Student: Here are the two sequences we start from. The target is a phage transcriptional activator of the RinA family, from Bacillota:
Target: MNYYKATEKFLYNYKFLKISIENMETELKELEPVGATAINYENEKTGITYKINKTVENEALHIISQKEILKNRIEKTKRLVNRIEKALETLNDSERKIIEKRYFETKQWFEIAYEAKYSEFWCREIKNRAINKLAVALFGVEAIEVEPVAK
The binder is a 71-residue minibinder:
Starting binder: MSDEGLSEEERKKREIKRLKAIRFVLDNAIDALEDRLHDDPSKEERKLIKKAIKELLKMGDEIMAMIMALE

Co-folded model of the target and the binder:
């Protein structure tokens, strides 16, 4: 697994993950059983009434299942966002600024260098160091890069 | 020979825009070389890639100096 590139993918998607949580929470709040309030007992004690009640019951069970699925997705997505945020806490101020400008604000390298008052070479070196730190924080010991013996 | 029908400010804006576009292409090339650097290159490839990145960064610095001179 290429942990460097996987870390970059998490960073590029961070803002979309946060928006996805907000959208799913809104969807969860608006999810209502269609038949639980809309169908009443006006349709009498015939076979038609029994069939209608089974349809309402099935729709209510479907909605409850949808709510649980959605709650689980929200929790999983929140845990991933929290992992990314915790990993970002390992960065110093320069590293964090460069990561935010590059991956969250999608700025070009010459803009980042100009704003940070560093050479582009130095900005890219800070970025590489930051990504390696984040990779270990996100994926653990397996993400530690081993220098080649000759280099 | 000056650019015909363009004010000095319009010529500067066009040149700055052109230089920024070249800078962007250079940065994309550097990005691609860094991606190769993180994709387990051979020892010889690593040396060549690092050298190429340094030369492209020098070219980028020269272009940035040209942009700042036109401001």
């Amino acid at each position: 697994m290429n942990y460097y590139k996987a870390t970059e993918k998490f960073l590029y998607n961070y803002k979309f993950l946060k928006i996805s949580i907000e959208n799913m929470e809104t969807e969860l709040k608006e999810l209502e059983p269609v038949g639980a309030t809309a169908i009443n007992y006006e349709n009498e004690k015939t076979g038609i009434t029994y069939k209608i009640n089974k349809t309402v019951e099935n729709e209510a069970l479907h909605i409850i299942s949808q709510k649980e699925i959605l709650k689980n997705r929200i929790e999983k997505t929140k845990r991933l966002v929290n992992r990314i945020e915790k990993a970002l806490e390992t960065l110093n101020d320069s590293e964090r600024k460069i990561i935010e400008k590059r991956y969250f604000e999608t700025k070009q390298w010459f803009e980042i260098a100009y704003e940070a008052k560093y050479s582009e070479f130095w900005c890219r070196e800070i970025k590489n160091r930051a990504i390696n730190k984040l990779a270990v924080a996100l994926f653990g010991v397996e993400a530690i890069e081993v220098e080649p013996v000759a280099k | 020979m000056s650019d015909e029908g363009l004010s000095e400010e319009e010529r500067k804006k066009r040149e700055i825009k052109r230089l920024k576009a070249i800078r962007f292409v250079l940065d994309n090339a550097i990005d691609a070389l860094e991606d190769r650097l993180h994709d387990d290159p051979s020892k010889e490839e690593r040396k060549l890639i690092k050298k190429a990145i340094k030369e492209l960064l020098k070219m980028g610095d020269e272009i940035m100096a040209m942009i700042m001179a036109l401001e």
Where do they meet?

Tutor: Mostly along the binder's helix 1, with a smaller contribution from helix 2. On the target, the site combines aromatic residues (Y4, W109, F110, F121), basic ones (R102, R124, K127) and the acidic E120. The binder's D27, D31 and E34 form salt bridges with the basic group, R23 pairs with E120 and lies against F110, F24 rests on Q108, and L57, from helix 2, touches E120 and F121. Both the structures and the binding effects here are computed, and only experiments could confirm them.

Student: The first mutation is D to S at position 35 of the binder, near the end of helix 1. What does it do?

Tutor: It is predicted to strengthen binding, so this mutant becomes the incumbent. D35 sits near the target's E8, another negative charge. S35 instead makes a backbone hydrogen bond to N2 and rests on Y4. Relief from like-charge repulsion is a plausible reason, though the whole pose shifts too: H38 now hydrogen-bonds to the target's E145, while R23 loses its contact with F110.

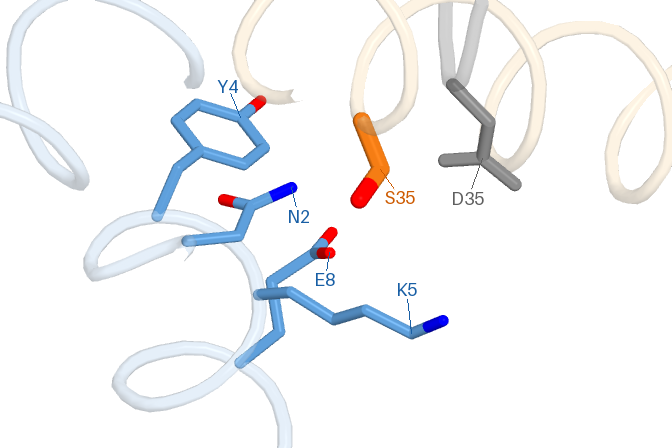
D to S at position 35, with the old side chain in gray, the new one in orange and target residues N2, Y4, K5 and E8 in blue. In every panel, a dashed line is a polar contact in that particular model; the text goes by what most predictions agree on, which may be fewer bonds.

Student: Next to it on helix 1, what about E to K at position 34?

Tutor: Computed binding goes down sharply, and the incumbent stays. E34 forms salt bridges with the target's R124 and K127. With K34, the model finds no placement it can trust, so there are no new contacts to read. The likely reason is charge: a lysine would face two basic residues.

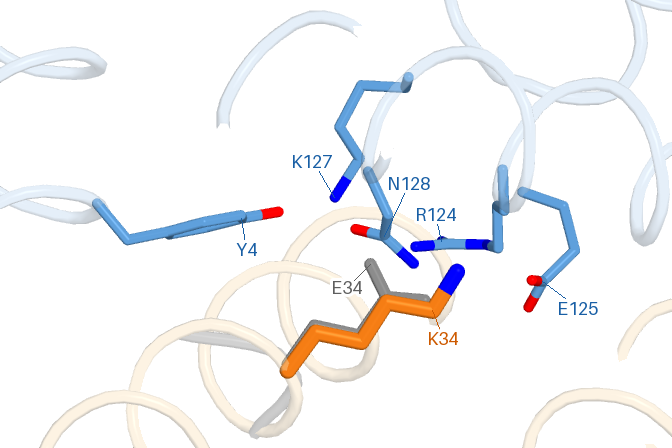
E to K at position 34, laid onto the earlier design's pose, with target residues Y4, R124, E125, K127 and N128.

Student: And H to R at position 38, further along the same helix?

Tutor: This one is predicted to weaken binding severely, so it is not kept. In the incumbent, H38 touches Y4 and E145 and hydrogen-bonds to E145. The arginine mutant has no reliable pose. Charge alone doesn't explain that, since arginine should suit the acidic E145; its larger size may be the difficulty.

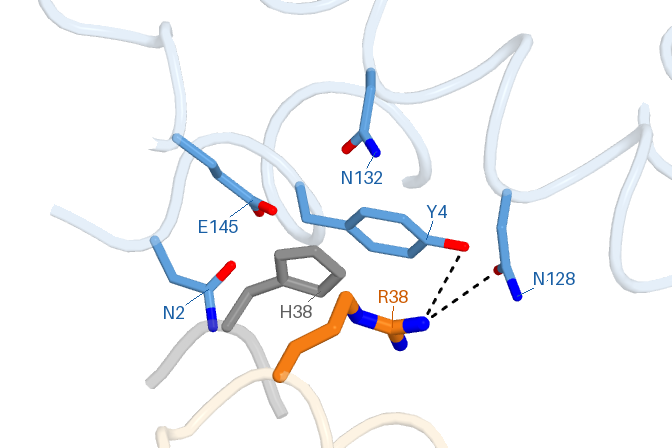
H to R at position 38, with target residues N2, Y4, N128, N132 and E145.

Student: Now four mutations together: R to F at position 23, I to Y at position 30, H to Q at position 38, and R to I at position 46 on helix 2. How does that mutant fare?

Tutor: Predicted binding is greatly reduced, and the incumbent remains. Before the change, R23 pairs with E120, I30 lies on R124, H38 contacts Y4 and E145, and R46 only grazes P148. Afterwards the binder cannot be placed with confidence. Losing the R23 charge pair may contribute, but nothing here separates the four mutations.

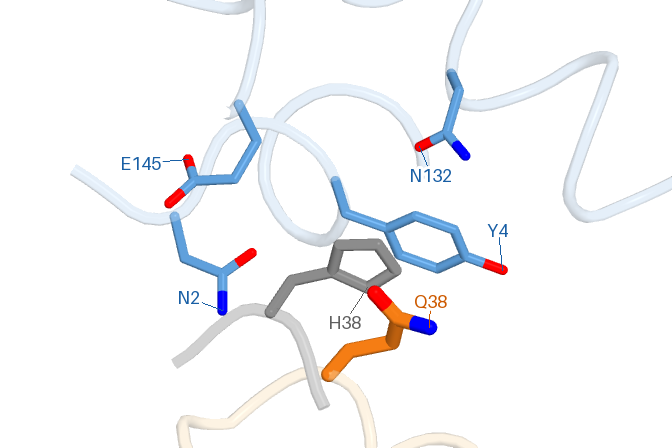
H to Q at position 38, with target residues N2, Y4, N132 and E145.

Student: What if D becomes P at position 27, in the middle of helix 1?

Tutor: The mutation is predicted to impair binding badly and is dropped. D27's side chain hydrogen-bonds to the backbone of W109, and its own backbone hydrogen-bonds to R124. No dependable pose survives with P27. Proline tends to disrupt the middle of a helix, and it also lacks aspartate's polar, charged group.

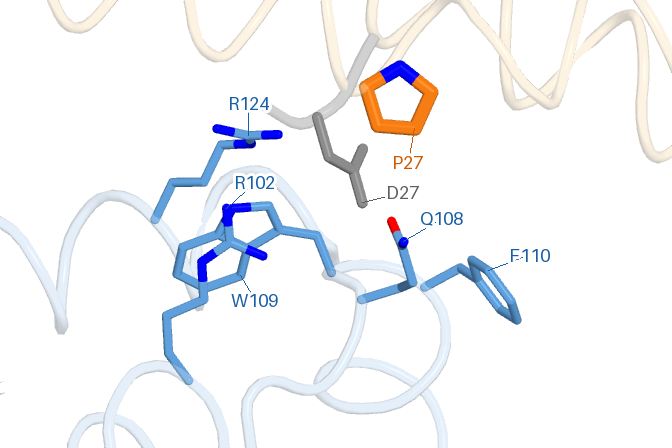
D to P at position 27, with target residues R102, Q108, W109, F110 and R124.

Student: Then D to F at the same position, which is far easier on a helix?

Tutor: Computed binding again falls a long way, so the incumbent holds. The same D27 contacts are at stake, and once more the model reaches no convincing pose. Phenylalanine cannot replace the side-chain hydrogen bond to W109's backbone, which suggests that helix disruption is not the only way to fail here.

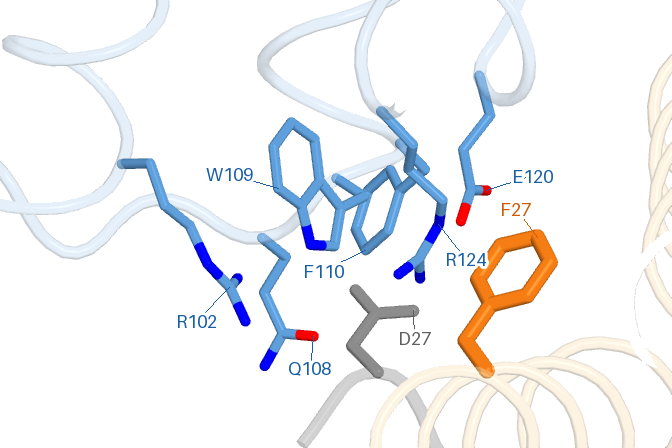
D to F at position 27, with target residues R102, Q108, W109, F110, E120 and R124.

Student: Over on helix 2, what does L to M at position 57 do?

Tutor: Predicted binding is improved, and the mutant carrying both S35 and M57 is the new incumbent. L57 had only a marginal contact with the target's F121 and R124, whereas M57 rests on both. Methionine's longer, flexible nonpolar chain probably helps it reach them.

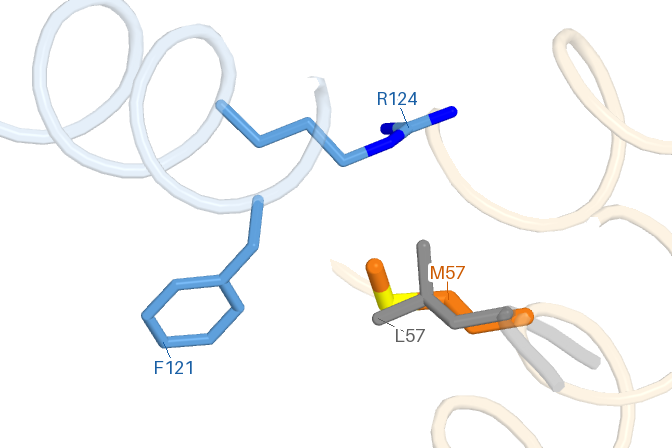
L to M at position 57, with target residues F121 and R124.

Student: Another group: R to S at position 23 and F to T at position 24 on helix 1, P to T at position 41 in the loop, and K to Q at position 43 on helix 2?

Tutor: Together they are predicted to weaken binding markedly, and none is carried forward. R23's salt bridge with E120 disappears, leaving S23 against F110. T24 still touches Q108, as F24 did, while positions 41 and 43 have little contact either way. The pose also moves, and N28 loses its hydrogen bond to R102. The lost charge pair may matter, but the individual effects can't be untangled.

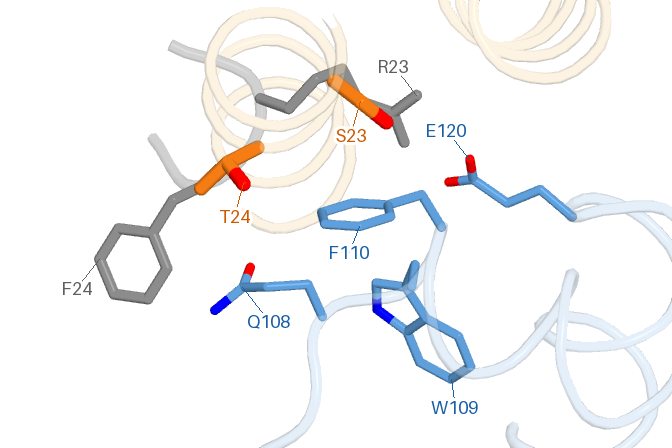
R to S at position 23 and F to T at position 24, with target residues Q108, W109, F110 and E120.

Student: Let me isolate one position, then: F to V at position 24, alone?

Tutor: On its own, it causes a large drop in predicted binding, so F24 stays. The contacts don't explain why, because both side chains rest on Q108. Valine is smaller and not aromatic, so it may simply cover less surface in this setting.

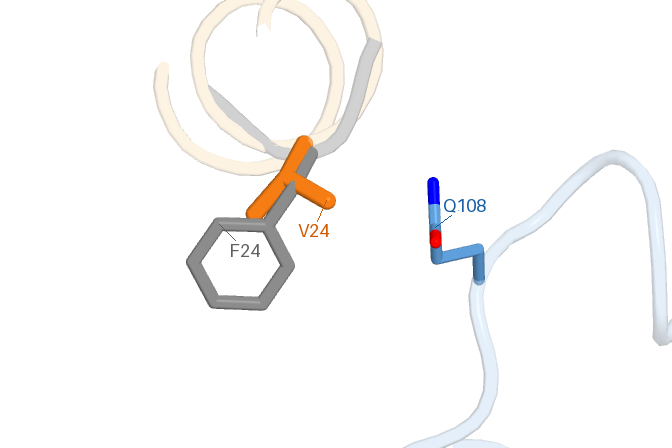
F to V at position 24, with target residue Q108.

Student: What about K to A at position 54, on helix 2?

Tutor: Predicted binding is essentially unchanged, and the incumbent is retained. Neither K54 nor A54 has a lasting contact with the target, so losing the positive charge has little to act on.

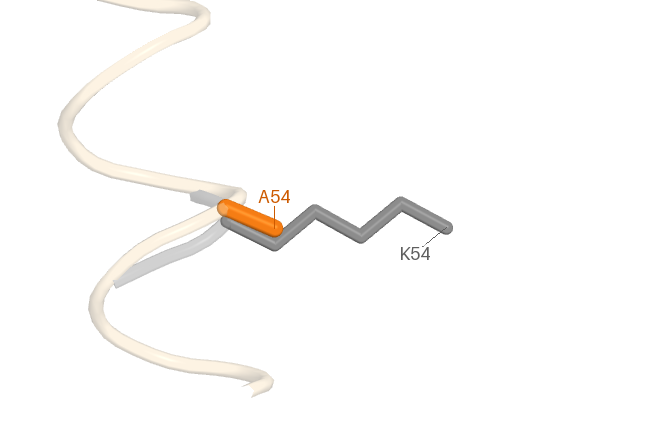
K to A at position 54, where no target residue is close enough to be drawn.

Student: And E to Q at position 15, early in helix 1?

Tutor: No real change in computed binding here either, so E15 stays. This swap removes a negative charge while keeping a similar size, but position 15 lies away from the target in both versions.

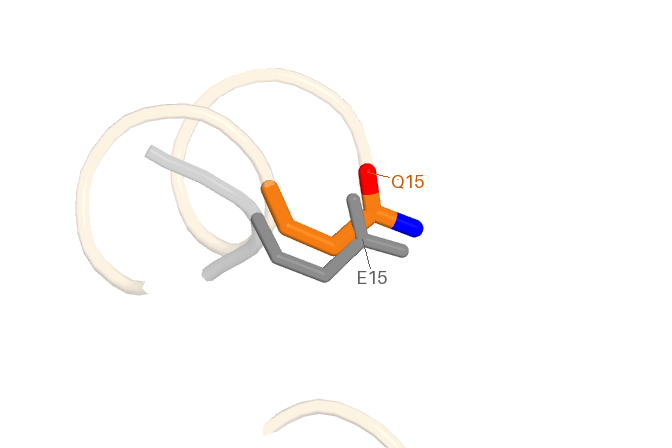
E to Q at position 15, with no target residue near enough to be shown.

Student: L to A at position 48 trims a greasy side chain on helix 2. Does that matter?

Tutor: Binding is predicted to stay about the same, and the incumbent keeps L48. Neither residue touches the target steadily, which fits the flat result. That says nothing about whether the smaller side chain affects the binder's own folding.

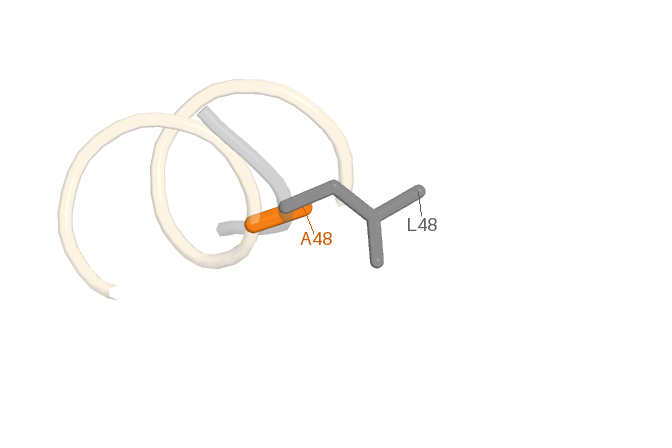
L to A at position 48, with no target residue within drawing distance.

Student: Back at position 35, how does S to L compare?

Tutor: It is predicted to weaken binding, so S35 is kept. L35 still lies on Y4 and adds K5, but the backbone hydrogen bond to N2 is gone. Elsewhere, F24 loses Q108, and D27 trades its hydrogen bond to W109's backbone for a salt bridge with R124. A greasy side chain probably suits this polar spot less well than serine.

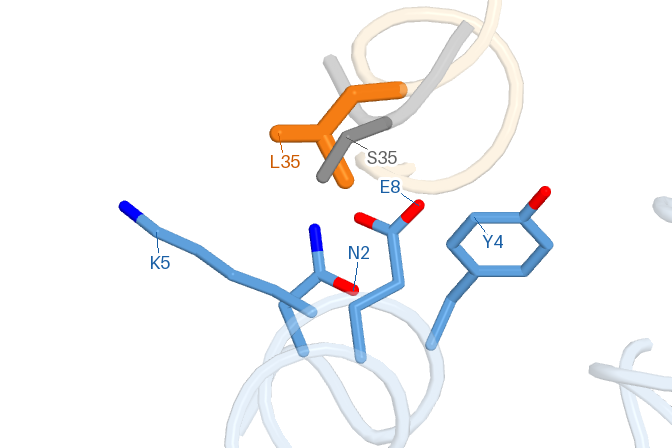
S to L at position 35, with target residues N2, Y4, K5 and E8.

Student: Would M to Y at position 57 build on the methionine contact?

Tutor: Computed binding goes down steeply, and M57 remains. On contacts alone this is puzzling: Y57 still touches F121 and R124, and even adds a hydrogen bond to R124. The contacts give no reason for the loss, though tyrosine's rigid, bulky ring may fit poorly.

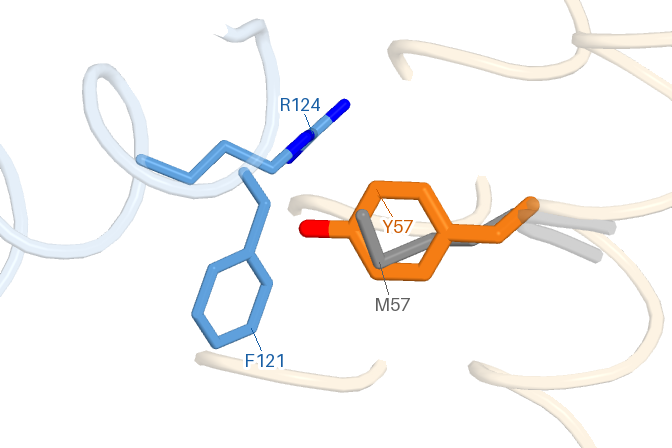
M to Y at position 57, with target residues F121 and R124.

Student: Further down helix 2, M to L at position 64?

Tutor: Predicted binding holds level, so the incumbent is not replaced. M64 and L64 both rest on the target's F110. They are nonpolar and similar in size, so either seems to serve.

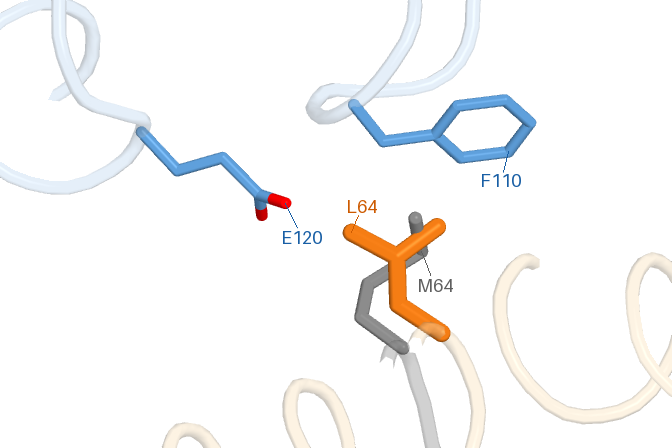
M to L at position 64, with target residues F110 and E120.

Student: Here are four at once: R to L at position 23, F to V at position 24, L to I at position 26, all on helix 1, and M to L at position 57 on helix 2?

Tutor: This combination is predicted to improve binding, and the mutant becomes the incumbent. L23 gives up the salt bridge with E120 and lies on F110. V24 touches F110 as well as Q108, L57 contacts E120 and F121, and position 26 stays clear of the target. The pose shifts too: D27 gains a hydrogen bond to F110's backbone and a salt bridge with R124. More nonpolar contact around F110 may help, but credit belongs to the group, especially as V24 alone did so poorly.

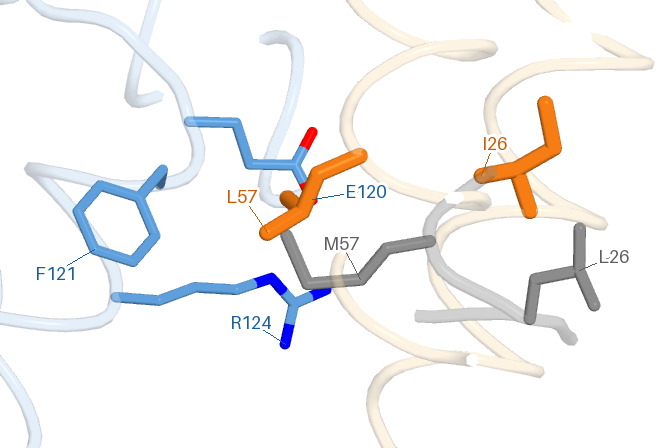
M to L at position 57 and L to I at position 26, with target residues E120, F121 and R124.

Student: So which design ends up as the overall best?

Tutor: That last mutant, predicted to bind far more strongly than the starting design. It differs from the start by L23, V24, I26 and S35; position 57 is back to leucine.
Final binder: MSDEGLSEEERKKREIKRLKAILVVIDNAIDALESRLHDDPSKEERKLIKKAIKELLKMGDEIMAMIMALE

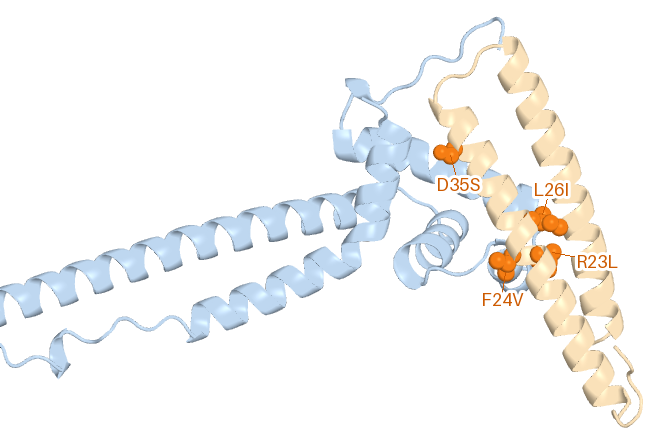
The whole final complex, with the target in pale blue, the binder in pale orange, and the side chains that differ from the start as orange spheres.

Student: What, then, does this target want from a binder?

Tutor: The predictions favor acidic side chains on helix 1 facing the target's basic patch. D27 and E34 are the best supported, since proline and phenylalanine fail at 27 and lysine fails at 34. D31, which pairs with R102 and R124, looks valuable but was never varied. Position 35 favors small, polar serine over aspartate or leucine. At 38, histidine is the safe choice: arginine fails, and glutamine was tried only within a losing group.

Around F110, nonpolar L23 and V24 work in the final combination, but V24 fails alone in the earlier setting, so these positions should be judged together. Position 57 favors a flexible, nonpolar side chain, leucine or methionine depending on its surroundings, and not tyrosine. Position 64 accepts either of those two. Avoid reversing charge opposite R124 and K127, and expect little gain from positions that never reach the target, such as 15, 48 and 54.